Client: The target is a BrnT family toxin from Haliscomenobacteraceae: MPDFEWDEKKNESNKKKHGLSFEQGSKVFDDPNRLQQIKTRGTERRYLTVGKAFKVFMTVIYTVRNLAFRIISVRRSRKDEREAYLTNSLTKQDDEYE

The starting minibinder is: EKKKKISYEEFKKLVEEALKKLNKNLPKEISQFILKVLEELVSSGDEPSEPSIKQSRLKDGTIRIRIKFELKGKKYRLVFLILEQ

Structure prediction before any mutation:
């Protein structure tokens, strides 16, 4: 498990806005099929991880600081993000509805 | 099958070599991030399978790196999408 950190005021705002805590979002990092997106533009790298936890697809936005993942926001994944997860992470043996 | 187990040190070496071979221009921060994700899953003393590492380019220029391995009976399929300038 990565070490996580965050600003607690942002966590409270995230709960009000999206109904999800940063701790809930951190559980997507237990998903062995999670999808990581890396932005190469700008001076500070931002990372998005799309994963499944509690039977829900969540998108966690974070930076890497001092060997910890600093969570900036957590939300339910958009349709295009869920589709990217499924296309990039699944195998034919998953037998998903054929 | 053949879930041949290797040492943590060999696992790390194979990943590092594959990342350098597949994308020589990958920014160091990105390769360090990928290695950090793997190091949070695989520790000294673990016996993961040999990793399968592939790179492809999506239609919009995005580079896709997929790393597959097995550890403690759990199959990992980690995908990293990197925007290309």

Consultant: Every structure and binding outcome here is a computed prediction, not a measurement.

Client: The binder's Phe33 touches target Gln36, Ile38, Tyr47, Tyr62 and Val64, and its Leu78 meets target Pro32 and Arg34. Does F33I with L78Q make it stick better?

Consultant: No, predicted binding is worse. Ile33 reaches only target Ile38 and Tyr47, while Gln78 hydrogen-bonds to target Gln36 and the Pro32 backbone. Lost nonpolar packing is the likely cost, though either replacement could be responsible.

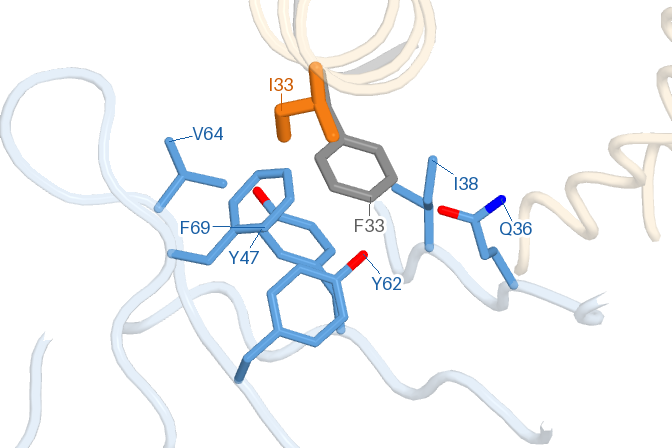
F33I, with the old side chain gray, the new one orange, and target residues including Ile38, Tyr47 and Tyr62 blue. These views use one predicted model apiece and draw its polar contacts as dashes; the text follows the consensus of the predictions, so the two can differ.

Client: Binder Arg77 pairs backbones with target Pro32 and touches Ser89. Does R77E weaken binding?

Consultant: No, modelled binding looks unaffected. Glu77 meets target Lys92 but lies near the like-charged Asp95, and several contacts with target Pro32 disappear. Binder Ile30 gains contact with target Arg45, perhaps compensating. The starting design remains the current lead.

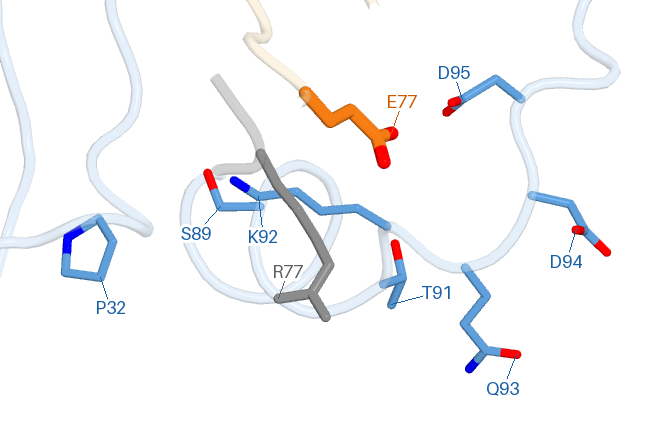
R77E beside target Pro32, Ser89, Lys92 and Asp95.

Client: Besides Phe33 in its pocket, binder Lys36 touches target Val64, Leu67 and Phe69. Binder Leu83 makes a backbone hydrogen bond to target Thr40, and Arg66 has no steady partner. With F33N, K36L, R66L and L83K, does the binder hold on differently?

Consultant: Yes, it is predicted to lose much of its hold, and it cannot be placed reliably. Removing the aromatic ring may contribute, but these replacements cannot be judged separately.

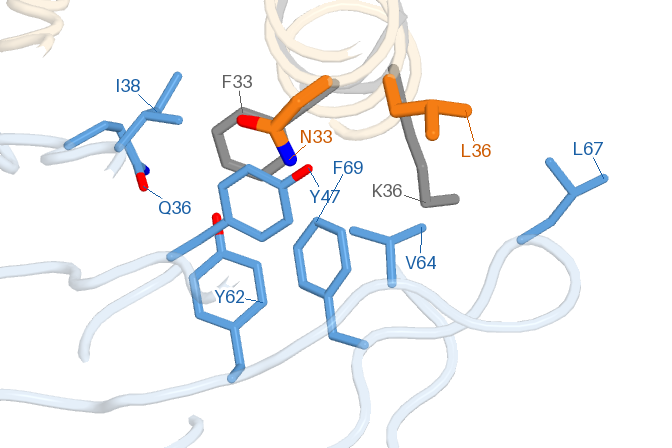
F33N and K36L among target Tyr47, Tyr62, Val64, Leu67 and Phe69.

Client: Binder Val79 rests against target Leu35 and Asn88 and pairs backbones with Gln36. What would you anticipate from V79D?

Consultant: A decline in predicted binding. Asp79 keeps the pairing and hydrogen-bonds to target Asn88, but loses Leu35, and neighboring binder residues shed contacts. A carboxylate probably suits that leucine's oily surface poorly.

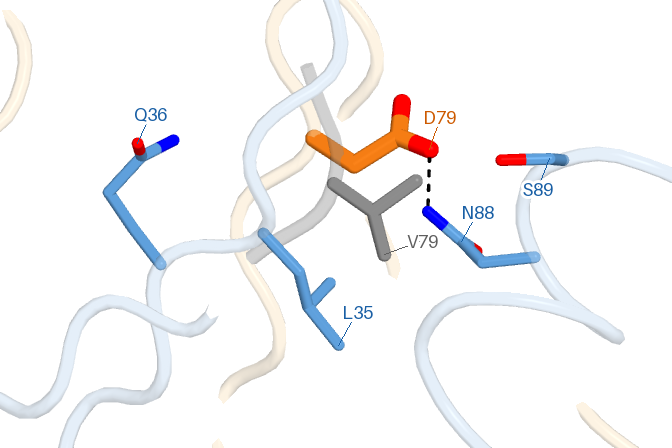
V79D with target Leu35, Gln36 and Asn88.

Client: Binder Leu81 lies against target Leu35 and Gln37, pairing backbones with Gln36 and Ile38. Is it true, as my colleague thinks, that L81I binds more poorly?

Consultant: Yes, the prediction agrees with your colleague. Ile81 keeps the same partners, so the contacts don't explain the decline.

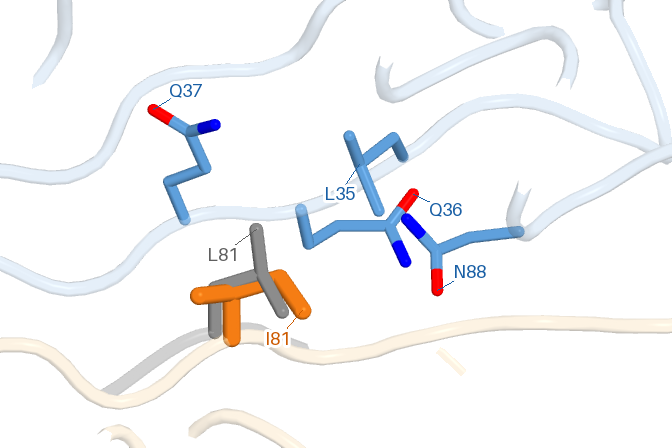
L81I near target Leu35, Gln36 and Gln37.

Client: Binder Leu83 offers only its backbone hydrogen bond to target Thr40. Tell me if L83I compromises binding.

Consultant: It doesn't; predicted binding is far stronger, and this design becomes the current lead. Ile83 contacts target Gln37 and Lys39 and pairs backbones with Ile38 and Thr40. Isoleucine favors extended strands, so it plausibly lengthens the pairing between the two proteins while adding side-chain packing.

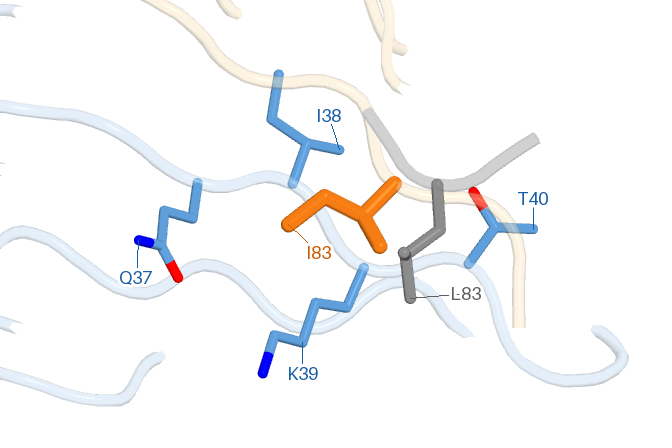
L83I alongside target Gln37, Ile38, Lys39 and Thr40.

Client: In the current lead, Phe33 also reaches target Phe69, and binder Lys68 forms a salt bridge with target Asp95. Do F33L and K68Y make the binder stick better?

Consultant: No, computed binding is far worse, with no dependable bound arrangement. Losing the ring, the charge or both could be responsible.

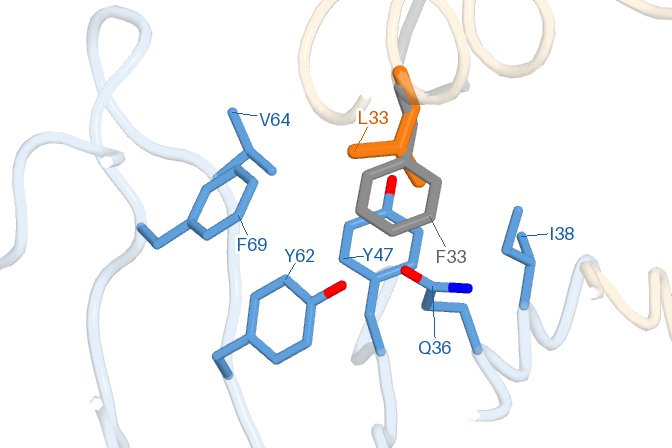
F33L amid target Ile38, Tyr47, Tyr62 and Phe69.

Client: On the binder's third strand, Lys75 grazes target Pro32 and Tyr76 rests on it. Binder Leu78 meets target Pro32 and Arg34, and binder Phe80 meets target Gln36. Do K75M, Y76W, L78V and F80N weaken binding?

Consultant: Yes, severely in the prediction, which yields no trustworthy complex. Together they may disrupt the strand that pairs with the target, but no single culprit is identifiable.

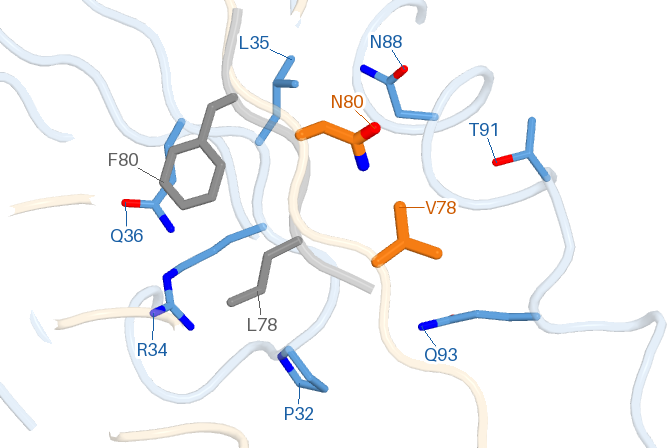
L78V and F80N near target Pro32, Arg34 and Gln36.

Client: Binder Arg66 touches target Asp94 and bridges to Asp95, while binder Lys74 leans on target Pro32. If we swap in R66Q and K74I, does the hold change?

Consultant: Not really; the modelled hold is about the same, and neither is carried forward. Ile74 still meets target Pro32. Gln66 has no steady partner, and binder Arg64 loses its salt bridge to target Asp94, suggesting these particular charge pairs are dispensable.

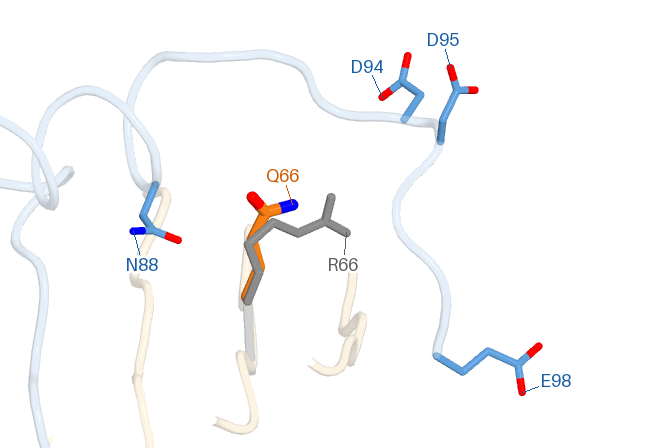
R66Q with target Asn88, Asp94, Asp95 and Glu98.

Client: Binder Lys36 hydrogen-bonds to the backbone of target Leu67 and lies against Leu67 and Phe69. What would you expect from K36M?

Consultant: A predicted decline. Met36 spreads across target Val64, Leu67, Ala68 and Phe69 but gives up the hydrogen bond. In this setting, the wider nonpolar contact apparently fails to repay that loss.

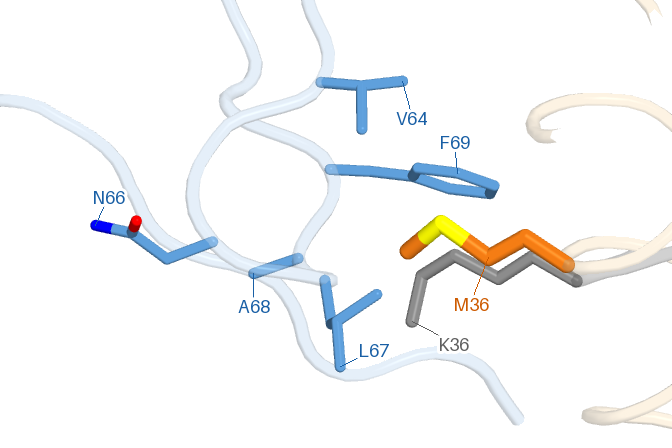
K36M beside target Val64, Leu67, Ala68 and Phe69.

Client: Binder Pro27, in a loop, brushes target Arg45, and binder Leu78 sits against target Pro32 and Arg34. My colleague thinks P27A with L78F binds more poorly. Is that so?

Consultant: Yes, that is the computed result. Phe78 keeps the same partners and Ala27 has no steady one, while binder Phe33 and Val79 each lose a contact with target Gln36. The larger ring might crowd that area, or losing proline might loosen the loop.

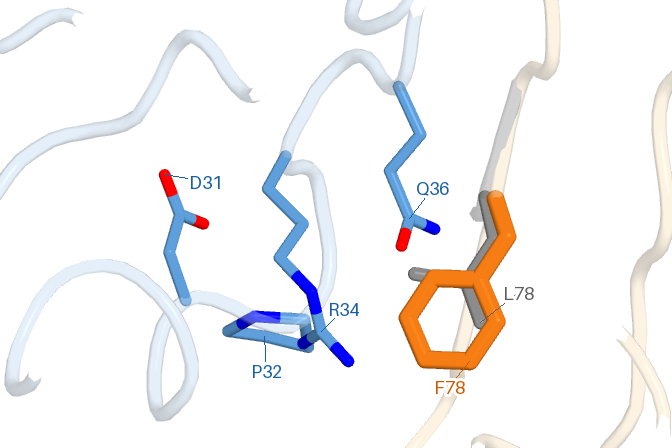
L78F near target Pro32, Arg34 and Gln36.

Client: Binder Ile83 touches target Gln37 and Lys39 and pairs with Ile38 and Thr40. Tell me if I83K compromises binding.

Consultant: Yes, predicted binding is badly compromised. Lys83 only skims target Ile38 and Lys39, and its backbone pairing is gone. A flexible positive side chain beside target Lys39 probably unsettles this end of the strand.

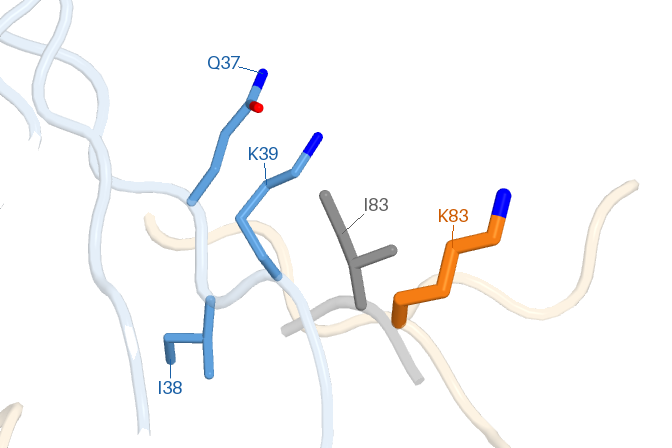
I83K with target Gln37, Ile38 and Lys39.

Client: Binder Arg66 engages target Asp94 and Asp95, and binder Leu81 covers target Leu35 and Gln37. Do R66H and L81H improve sticking?

Consultant: No, modelled binding is much worse. His81 keeps its partners, but His66 hardly reaches target Asp95, and binder Arg64 and Lys68 lose their salt bridges. Since glutamine is tolerated at 66 and even isoleucine hurts at 81, I suspect the polar His81, though this design doesn't isolate it.

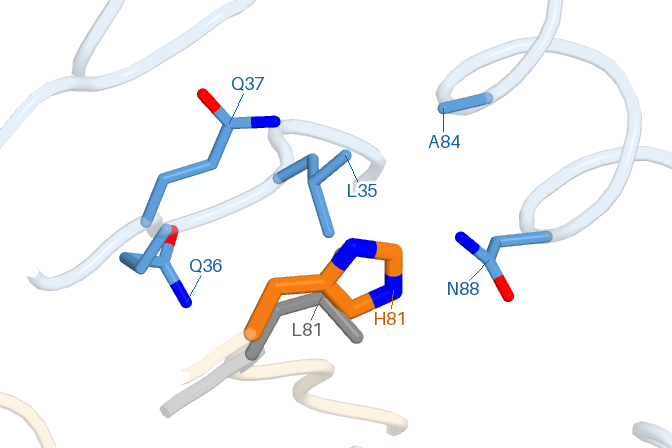
L81H among target Leu35, Gln37 and Asn88.

Client: Binder Phe33 occupies the pocket lined by target Tyr47, Tyr62 and Phe69, and binder Lys68 bridges to target Asp95. Do F33Y and K68R weaken binding?

Consultant: No, predicted binding looks unaffected, so the current lead stays. Tyr33 keeps the pocket contacts and adds a hydrogen bond to target Tyr62, suggesting either ring fits. Arg68 merely brushes target Ser89, and salt bridges to Asp95 are lost, so a gain and a loss could be cancelling.

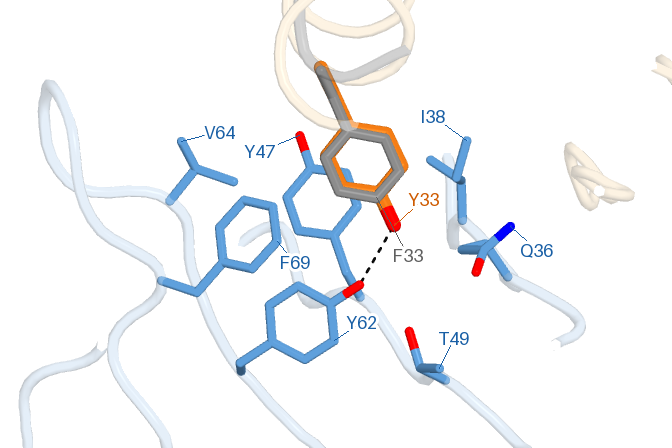
F33Y surrounded by target Ile38, Tyr47, Tyr62 and Phe69.

Client: On the binder's second helix, Val37 grazes target Arg34 and Phe69, and binder Glu40 touches target Met1 and Pro2. With V37N and E40L, is the hold any different?

Consultant: Yes, it is predicted to hold on better, and both join the current lead. Asn37 hydrogen-bonds to target Arg34 and touches Gln36. Leu40 reaches target Asp3, Phe4, Phe29 and Phe69, although binder Phe33 loses target Val64. Burying leucine among aromatic rings and giving arginine a polar partner could both help.

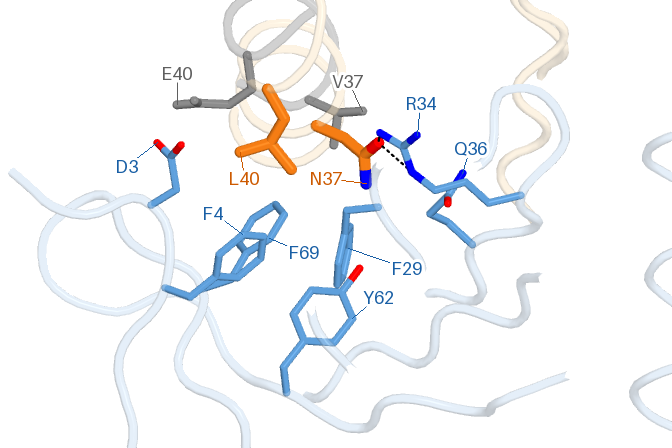
E40L and V37N with target Phe4, Phe29, Arg34 and Phe69.

Client: Binder Lys36 still bonds to target Leu67 and touches Ala68 and Phe69, while binder Ile83 meets target Gln37 and Lys39. What do you anticipate from K36M with I83F?

Consultant: Essentially no predicted change, so the current lead stands. Met36 trades its hydrogen bond for broader packing that includes target Pro2 and Val64. Phe83 keeps target Gln37 and the Ile38 backbone pairing but loses Lys39. These exchanges may balance.

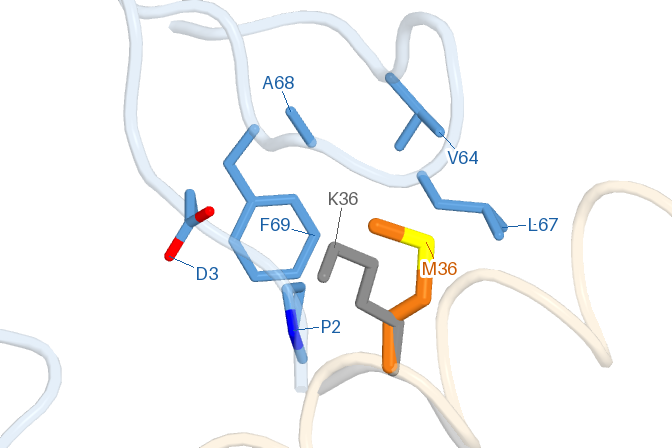
K36M near target Pro2, Val64, Leu67 and Phe69.

Client: Binder Asn37 bonds to target Arg34, and binder Lys54 to the backbone of target Asp94. Binder Lys68 bridges to target Asp95 and Glu98, and binder Lys74 touches target Pro32. Does a design with N37P, K54F, K68E and K74L bind more poorly, as my colleague thinks?

Consultant: Yes, far more poorly by prediction. Pro37 touches target Tyr47 and Phe69 but loses Arg34, and Phe54 meets target Glu98. Glu68 sits near target Asp94, and Leu74 has no steady partner. Proline distorting the helix and repulsion between acids are both plausible causes.

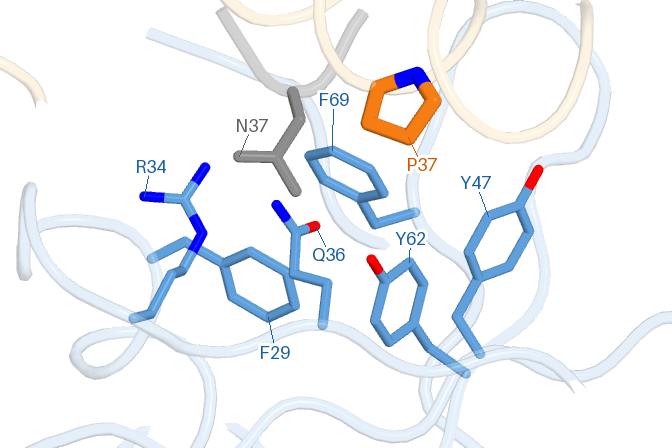
N37P among target Arg34, Gln36, Tyr47 and Phe69.

Client: Binder Glu29 forms a salt bridge with target Arg45, and binder Glu39 has no steady contact. The binder's Lys36 bonds to target Leu67, and its Ile83 meets target Gln37 and Lys39. Tell me if E29D, K36M, E39A and I83F compromise binding.

Consultant: They don't; predicted binding strengthens, making this the current lead. Asp29 keeps the salt bridge, and Ala39 brushes target Met1 and Pro2. Met36 covers target Pro2, Val64, Leu67, Ala68 and Phe69, while Phe83 touches both target Gln37 and Lys39. Since K36M with I83F is neutral, E29D, E39A or both seem to tip the balance, though their contacts don't show how.

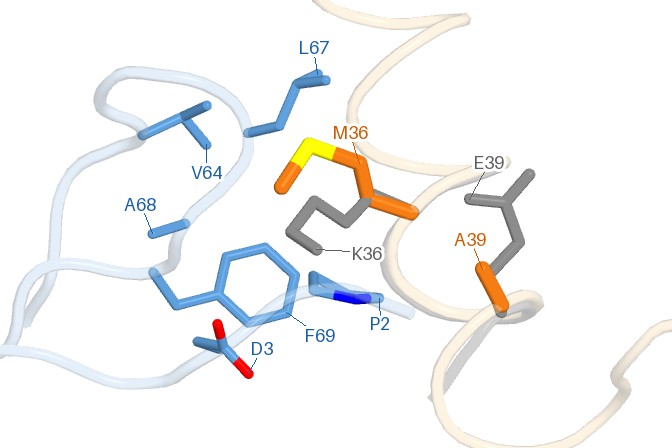
K36M and E39A beside target Pro2, Val64, Leu67 and Phe69.

Client: Which design is best overall?

Consultant: That one, carrying E29D, K36M, V37N, E39A, E40L and L83F relative to the start. Its interface is confidently modelled, and its predicted binding is far better than the starting design's: EKKKKISYEEFKKLVEEALKKLNKNLPKDISQFILMNLALLVSSGDEPSEPSIKQSRLKDGTIRIRIKFELKGKKYRLVFLIFEQ

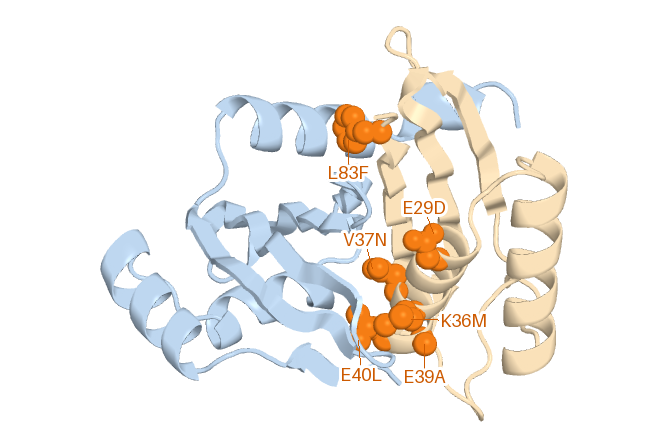
The final complex, with the target pale blue, the binder pale orange, and side chains that differ from the start as orange spheres.

Client: What does this target want from a binder?

Consultant: The predictions favor a binder strand paired with target Gln36 through Ile38, with valine at 79, leucine at 81, and isoleucine or phenylalanine at 83. L83I gives the clearest gain from a single replacement.

On the binder's helix, they favor an aromatic ring at 33 against target Tyr47 and Tyr62, and asparagine at 37 by target Arg34 together with leucine at 40 among the target's phenylalanines. An acid at 29 retains the bridge to target Arg45, while methionine at 36 depends on its company. Basic binder residues face target Asp94, Asp95 and Glu98, although some of those bridges appear expendable.

The predictions disfavor aspartate at 79, lysine at 83 and even isoleucine at 81. With less certainty, because those replacements come in combinations, they also argue against losing the ring at 33, replacing Leu78, putting proline in the helix, or placing an acid at 68 opposite the target's acidic tail.